# Substitutions in a minibinder against a DUF4286 domain-containing protein

The target is a DUF4286 domain-containing protein from Bacteroidota. Its binding site consists mainly of β-strands and neighbouring loops, with a mixture of nonpolar, polar and charged side chains.

Target sequence: MVIYNVTTHVESSIEDSWLNWMKEKHLPEMLATKKFKAARIFKIISENDKGGVSYATQYHCDNRNSLEQYLNDFAVKLREDAVNKFGDRILSFRTELELIVQQP

Starting minibinder, 94 residues: NISGEELESLLGAAEFIAELLRKQFGVSKADADEVKARLSSLAHRANDPEARNRFLSYANSFAEIILAQTDDPEARAKLEGVLAKNKAIFDRHN

Backbone model:
């Protein structure tokens, strides 16, 4: 199992708009690519900052090939959608996680 | 107003955060370059309170995420210095 993890810092002023857009549009569109089986958004718990809050969005892939197909065929368009809507008020970086050990 | 020394500190923080994302977190060169470019653009506009606060919010958040996951003592010490300097800049201009 591979997780495509997107860490996004979101300005407080647009946090609710970003969460609603993620839930109602972006996550459904990511799942519609058929390259991810599930998606979860986690708030990164830290001391509060007046400027914003960070989230980890984790997309679950069956394997690395599914993630590579997403990156090759869909990622440019779907990333552009976020930039077009939120511009300078969000900033993201991406990591790829492989499940090594799972215990109950 | 942001001093030249404060600007150099903010630009150094942008570069160091991006470097650690790439080298220690496996973030692609393209993502790390974007983070550096976005933070640097904000640093150059730091006389604007909105741009200054946005820089500090991004830089502090990413530095804290890196600190939670790195065990390199030298990188940790430098990141802690970055957080302290960013806090001092924020406090001076708040």
């Amino acid at each position: 199992m591979v997780i495509y993890n997107v860490t996004t810092h979101v300005e407080s002023s647009i946090e609710d708009s970003w969460l609603n857009w993620m839930k109602e549009k972006h996550l459904p569109e990511m799942l519609a690519t058929k390259k991810f089986k599930a998606a979860r958004i986690f708030k990164i718990i830290s001391e509060n900052d007046k400027g914003g809050v960070s989230y980890a969005t984790q997309y679950h892939c069956d394997n690395r090939n599914s993630l590579e197909q997403y990156l090759n065929d869909f990622a440019v368009k779907l990333r552009e959608d976020a930039v077009n809507k939120f511009g300078d008020r969000i900033l993201s970086f991406r990591t790829e996680l492989e499940l090594i050990v799972q215990q109950p | 107003n942001i001093s030249g020394e404060e600007l150099e500190s903010l630009l150094g923080a942008a570069e160091f955060i991006a470097e650690l994302l790439r080298k220690q977190f496996g973030v692609s060169k393209a993502d790390a370059d974007e983070v550096k470019a976005r933070l640097s653009s904000l640093a150059h506009r730091a006389n604007d309170p909105e741009a200054r606060n946005r820089f500090l919010s991004y830089a502090n958040s990413f530095a804290e995420i890196i600190l939670a996951q790195t065990d390199d003592p030298e990188a940790r010490a430098k990141l802690e210095g970055v957080l302290a300097k960013n806090k001092a800049i924020f406090d001076r201009h708040n």

All structures and binding effects described here are computed, with no experimental measurement behind them. Each variant is built on and compared with the reference, the best design up to that point, which is initially the starting minibinder. Substitutions are always in the binder, and the target's residues are labelled as such.

## p.Ser61Leu

The p.Ser61Leu variant is predicted to bind the target far worse. In the reference, Ser61 on helix 3 rests against target His9 and hydrogen-bonds to target His9 and Ser54. With leucine, no reliable binding arrangement emerges. The larger, branched side chain may not fit so close to the target's strands, and serine is retained.

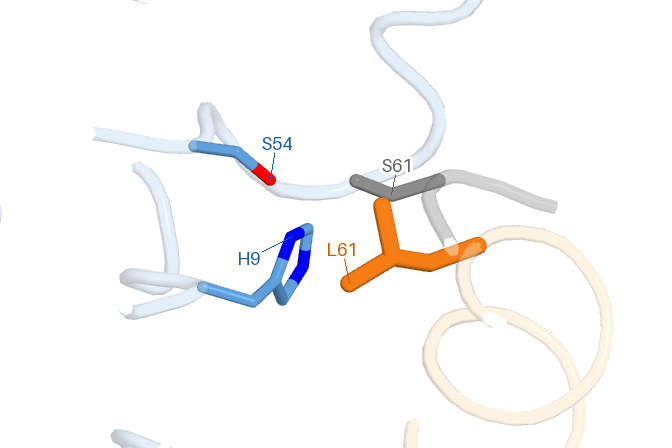
The p.Ser61Leu site with target His9 and Ser54, showing the old side chain in gray, the new one in orange and target residues in blue. Dashes in these pictures mark polar contacts in a single prediction; the description keeps to bonds found in a majority of the models.

## p.Asp31Lys/p.Arg38Ile

The binder receives p.Asp31Lys/p.Arg38Ile, and the predicted outcome is a large decline in binding. On helix 2, Asp31 forms a salt bridge with target Arg94 and hydrogen-bonds to its backbone. Arg38 pairs with target Asp88 and bonds to the backbone of target Asp88 and Ile90. Lysine reverses the first charge and isoleucine removes the second, plausibly explaining why the variant cannot be placed with confidence. Neither is kept.

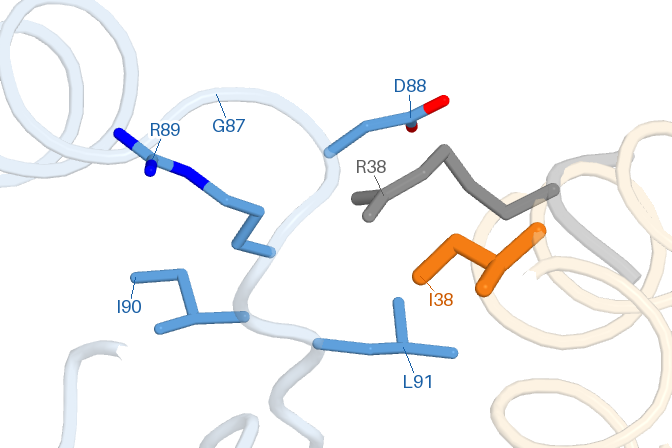
The p.Arg38Ile substitution, laid onto the earlier design's pose, with target Gly87 through Leu91.

## p.Asp31Glu/p.Arg38Leu

Following p.Asp31Glu/p.Arg38Leu, modelled binding is greatly reduced. The binder's position on the target becomes uncertain, and the pair is dropped. Glutamate preserves the charge facing target Arg94 but lengthens the side chain, while leucine cannot reproduce arginine's polar bonds. Keeping an acid at position 31 is evidently not enough in this combination.

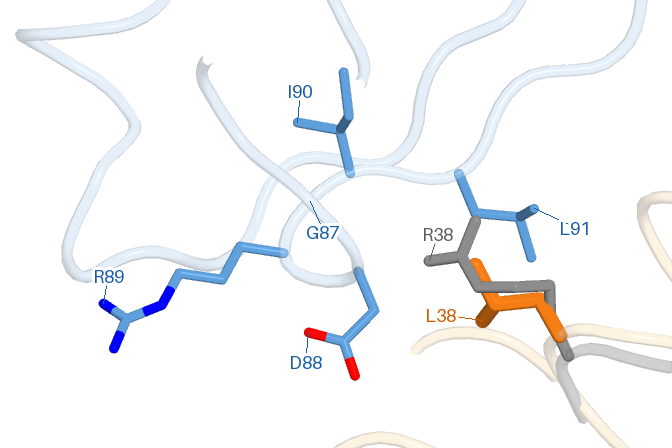
The p.Arg38Leu substitution beside target Gly87 through Leu91.

## p.Arg54Lys/p.Ser57Lys

If p.Arg54Lys/p.Ser57Lys is introduced into helix 3, expected binding goes down sharply. Lys54 preserves arginine's salt bridge to target Glu11 and adds one to target Asp88, which loses its pairing with binder Arg38. Lys57 still touches target Gly51 but lacks serine's hydrogen bond to target His9, and binder Tyr58 loses its bond to the backbone of target Ile90. The new charge pair apparently cannot offset these losses, so the reference stands.

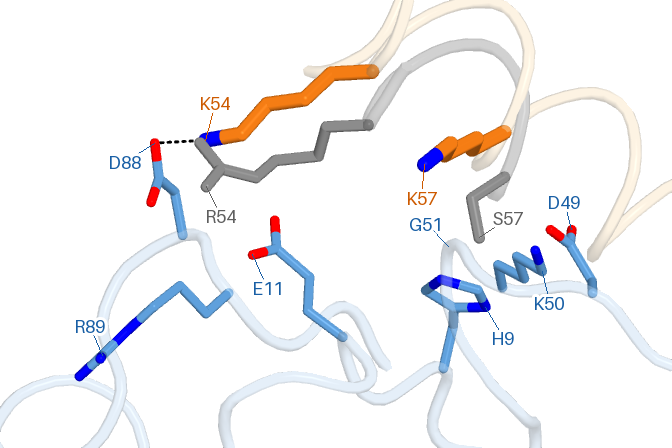
The p.Arg54Lys/p.Ser57Lys pair with target residues including His9, Glu11, Gly51 and Asp88.

## p.Arg38Gly

For p.Arg38Gly, the predicted interface is weaker. Glycine gives up arginine's bonds to target Asp88 and Ile90 and only grazes target Leu91. Binder Asp31 also loses its bond to the backbone of target Arg94, although new salt bridges form nearby. This single substitution shows that Arg38 matters, probably through its contacts and perhaps through helix stability, and arginine stays.

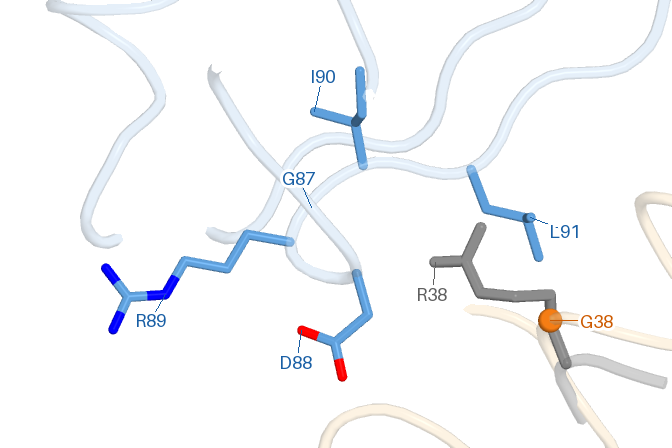
Position 38 in p.Arg38Gly, with target Gly87 through Leu91.

## p.Val27Phe/p.Tyr58Asn

The change p.Val27Phe/p.Tyr58Asn brings a steep decline in computed binding. In the reference, loop residue Val27 touches target Phe93, while Tyr58 on helix 3 lies against target His9, Ile90 and Leu91 and bonds to the target backbone. The variant yields no dependable complex and is set aside. Phenylalanine may crowd its neighbours and asparagine may leave a gap, but their effects cannot be separated.

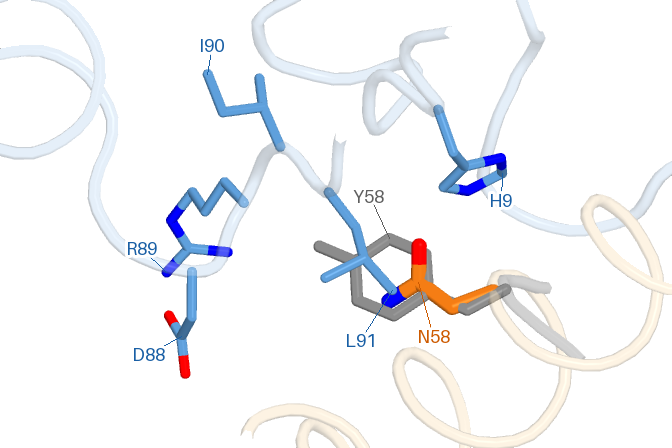
The p.Tyr58Asn substitution with target His9 and Asp88 through Leu91.

## p.Leu21Met/p.Ser57Lys

After p.Leu21Met/p.Ser57Lys, predicted binding is much reduced. Methionine on helix 1 maintains leucine's contact with target Phe93. Lys57 lies along target Lys50 and Gly51 without serine's bond to target His9, and binder Tyr58 again loses its bond to target Ile90. The recurrence suggests that lysine suits position 57 poorly, although neither variant isolates it. The reference is unchanged.

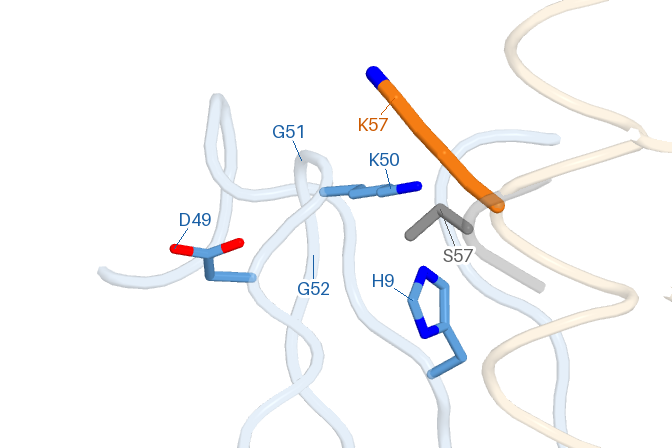
The p.Ser57Lys substitution with target His9 and Asp49 through Gly52.

## p.Asp31Tyr/p.Phe62Gln

With p.Asp31Tyr/p.Phe62Gln in the binder, modelled binding falls steeply. Phe62 on helix 3 normally covers target His9, Leu91 and Phe93, a largely nonpolar patch for which glutamine is probably a poor match. Tyrosine meanwhile removes the charge that pairs with target Arg94. No convincing bound structure results, and both substitutions are discarded.

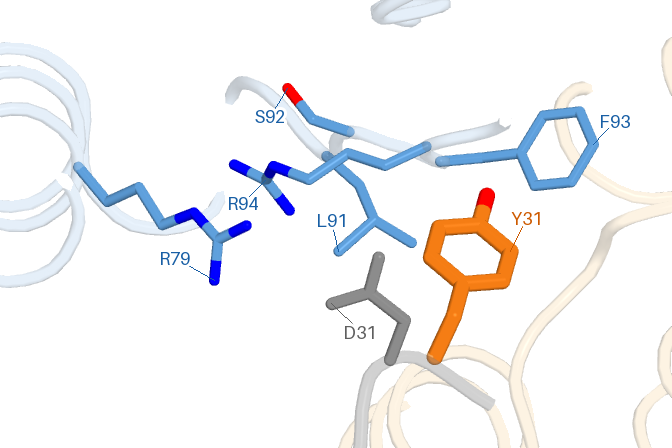
The p.Asp31Tyr substitution with target Arg79 and Leu91 through Arg94.

## p.Leu21Ile/p.Arg38Met

The p.Leu21Ile/p.Arg38Met variant is expected to bind far worse. Ile21 still meets target Phe93, and Met38 lies against target Asp88 and Leu91 without arginine's salt bridge or backbone bonds. Methionine seems to replace only the nonpolar part of arginine, and β-branched isoleucine may also strain helix 1. Neither is carried forward.

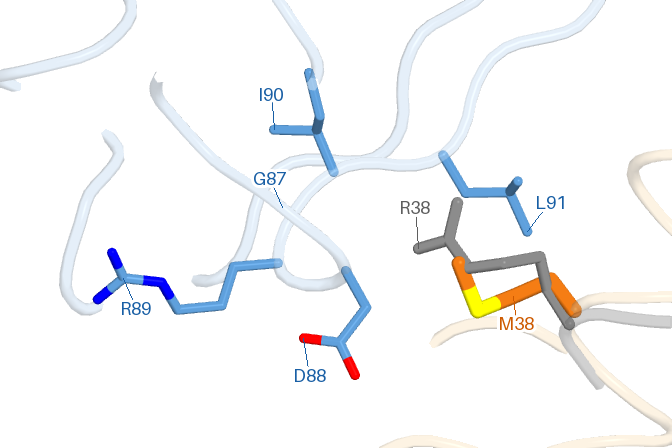
The p.Arg38Met substitution next to target Gly87 through Leu91.

## p.Val35Trp/p.Arg38Ala

Helix 2 takes p.Val35Trp/p.Arg38Ala, and the result is a large predicted decline. Tryptophan contacts target Leu91 as valine does, whereas alanine scarcely reaches it and makes none of arginine's polar bonds. Binder Arg54 now engages target Asp88, but neither this nor the added bulk appears to compensate. The pair is rejected.

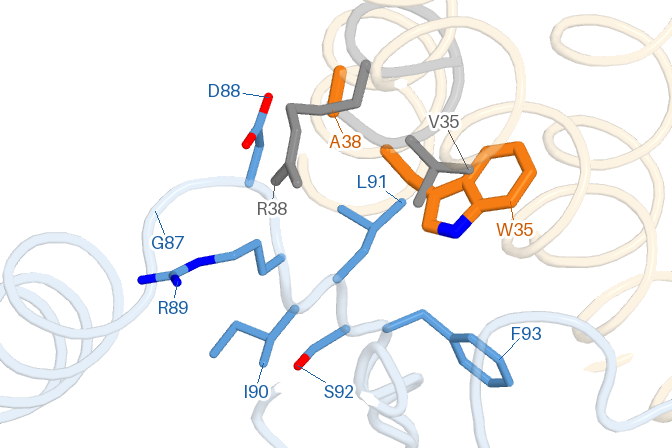
The p.Val35Trp/p.Arg38Ala pair with target Gly87 through Phe93.

## p.Leu21Pro/p.Arg38Pro

Following p.Leu21Pro/p.Arg38Pro, computed binding is severely reduced. The side chains facing target Phe93 and Asp88 are both replaced, and the binder finds no well-defined position. Proline lacks the backbone amide hydrogen that helices rely on, so helices 1 and 2 may also distort. The reference remains in place.

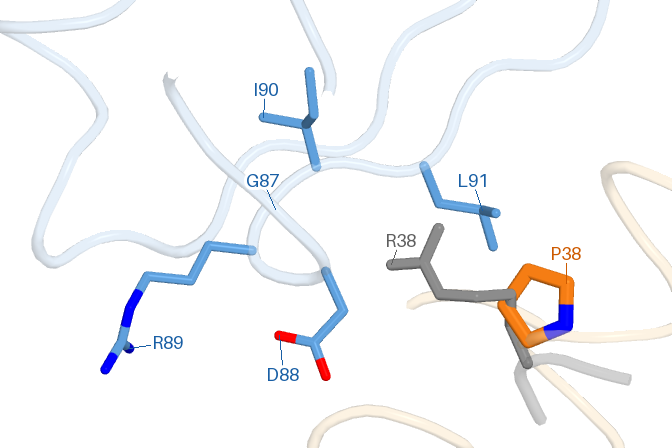
The p.Arg38Pro site with target Gly87 through Leu91.

## p.Arg38Tyr

If p.Arg38Tyr is made alone, predicted binding drops sharply. Tyrosine touches target Asp88 and Leu91 and keeps a hydrogen bond to the former's backbone, but loses the salt bridge and the bond to target Ile90. A rigid, neutral ring appears to suit this acidic loop less well than flexible, cationic arginine, which is retained.

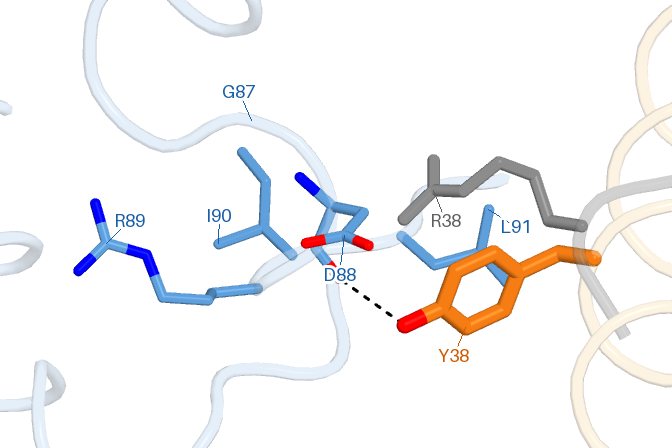
The p.Arg38Tyr substitution alongside target Gly87 through Leu91.

## p.Arg38Ile/p.Arg54Phe

For p.Arg38Ile/p.Arg54Phe, the modelled interface is far weaker. The arginines' salt bridges to target Asp88 and Glu11 disappear, as do the bonds from binder Tyr58 to target Asp88 and Ile90. Ile38 rests on target Asp88 and Leu91, and Phe54 spreads across target His9, Val10, Glu11, Arg89 and Ile90. Broader packing seems a poor exchange for the polar network, and the variant is not adopted.

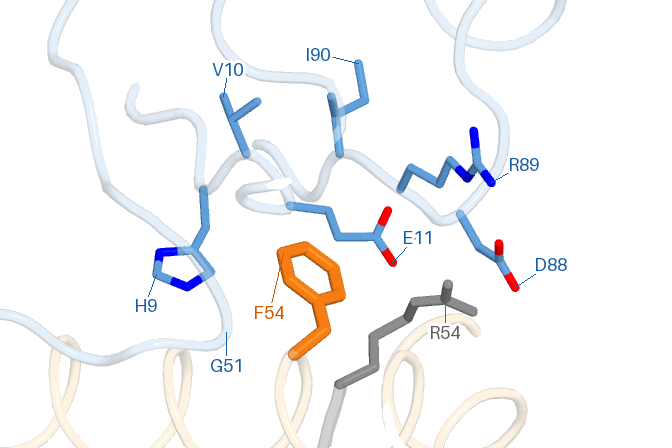
The p.Arg54Phe substitution with target residues including His9, Val10, Glu11, Arg89 and Ile90.

## p.Phe25Val

The substitution p.Phe25Val is made in helix 1, with essentially no change in predicted binding. Phenylalanine only brushes target Thr95, and valine makes similarly marginal contact with target Phe93 and Thr95. There is probably little interaction to lose here. With no clear gain, the reference keeps Phe25.

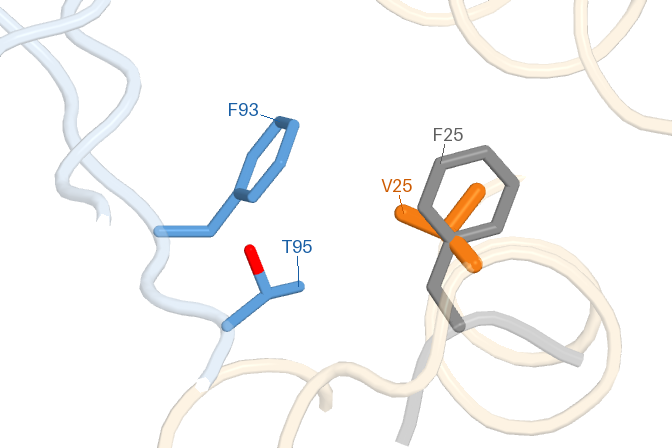
The p.Phe25Val substitution near target Phe93 and Thr95.

## p.Ser57Tyr

After p.Ser57Tyr, expected binding is reduced. The ring leans on target Lys50 and Gly51, but serine's hydrogen bond to target His9 is lost, along with the contact between binder Phe62 and that histidine. As in the lysine variants, a large side chain beside this loop seems to cost more than it adds. Ser57 stays.

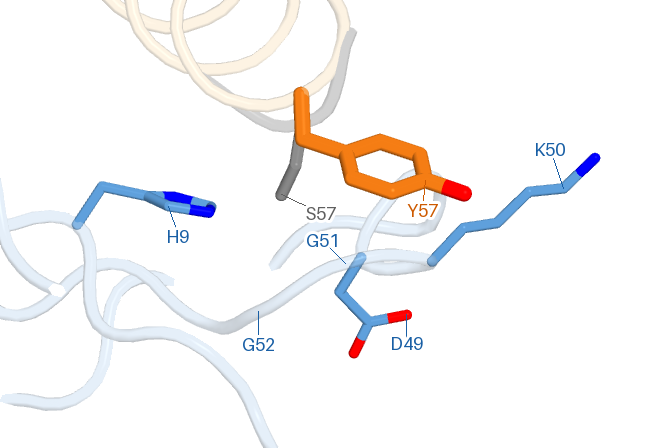
The p.Ser57Tyr substitution with target His9 and Asp49 through Gly52.

## p.Phe16Val/p.Ser61Ala

When p.Phe16Val/p.Ser61Ala is introduced, predicted binding goes up. Position 16 on helix 1 has no persistent target contact before or after. Ala61 remains against target His9 while giving up serine's hydrogen bonds. Elsewhere, binder Phe25 settles onto target Phe93 and Thr95, and binder Arg38 bonds to the backbone of target Gly87, although binder Val27 and Phe62 lose some packing.

Alanine is small and favors helices, so it may fit where leucine does not, but the gain cannot be assigned to either substitution alone. This variant becomes the reference.

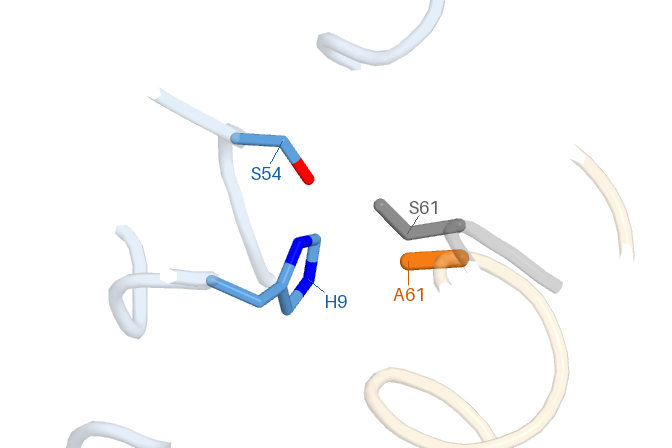
The p.Ser61Ala substitution with target His9 and Ser54.

## p.Asp31Tyr/p.Glu64His

The p.Asp31Tyr/p.Glu64His variant is computed to bind far worse than the new reference. Tyr31 still touches target Arg94 but forms neither aspartate's salt bridge nor its backbone hydrogen bond. On helix 3, Glu64 has no steady contact and His64 only skims target Asn48. Position 31 is therefore the likelier cause, though it is not tested alone. Neither substitution is kept.

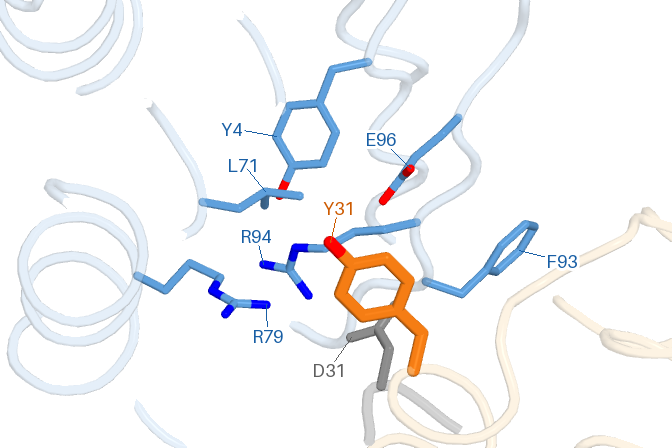
The p.Asp31Tyr substitution with target residues including Arg79, Phe93, Arg94 and Glu96.

## p.Tyr58His

The binder receives p.Tyr58His, and the predicted outcome is an improvement. Tyrosine in the reference bonds to the backbone of target Asp88, Arg89 and Ile90. Of these bonds, histidine keeps only the first, but it still lies against target His9, Ile90 and Leu91. It also gains a hydrogen bond to target His9, while binder Ser57 loses its own. The compact polar ring may be better placed to link the target's strand and loop. The substitution is carried forward.

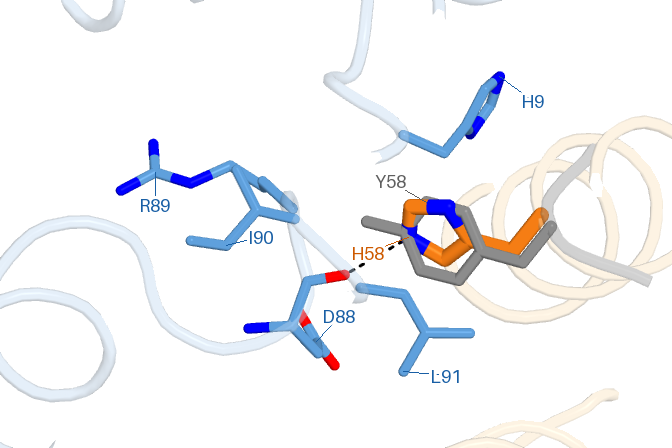
The p.Tyr58His substitution with target His9 and Asp88 through Leu91.

## The final design and what the target favors

The best design of the series is p.Phe16Val/p.Tyr58His/p.Ser61Ala. It is predicted to bind far better than the starting minibinder, and its interface is modelled with confidence.

Final sequence: NISGEELESLLGAAEVIAELLRKQFGVSKADADEVKARLSSLAHRANDPEARNRFLSHANAFAEIILAQTDDPEARAKLEGVLAKNKAIFDRHN

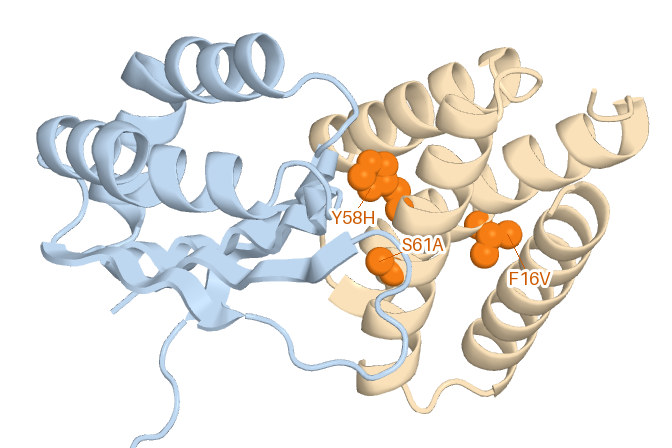
The whole final complex, with the target in pale blue, the binder in pale orange and side chains that differ from the start as orange spheres.

The predictions favor nonpolar cover for target Leu91 and Phe93, supplied in the final binder by Leu21, Phe25, Val27, Leu39 and Phe62. Of these, position 25 tolerates valine in the starting design. Around target His9, they favor compact residues: a hydrogen-bonding histidine ring at binder position 58, a small side chain at 61 (alanine, tested only together with Val16), and serine at 57, which in the final complex bonds to the backbone of target Lys50.

Around this patch, the favored design offers complementary charges, with binder Asp31 facing target Arg94, binder Arg45 facing target Asp88 and binder Arg54 facing target Glu11. Arginine is also preferred at position 38, where every variant that replaces it is predicted to bind worse. In the final complex, however, it lies against target Val83 and Leu91 without its earlier polar bonds, so its reach may matter as well as its charge.

The predictions argue against bulky residues at positions 57 and 61 and against trading salt bridges for extra packing. On the evidence of paired substitutions, they also disfavor proline within the helices and replacement of the rings at positions 58 and 62 with polar amides.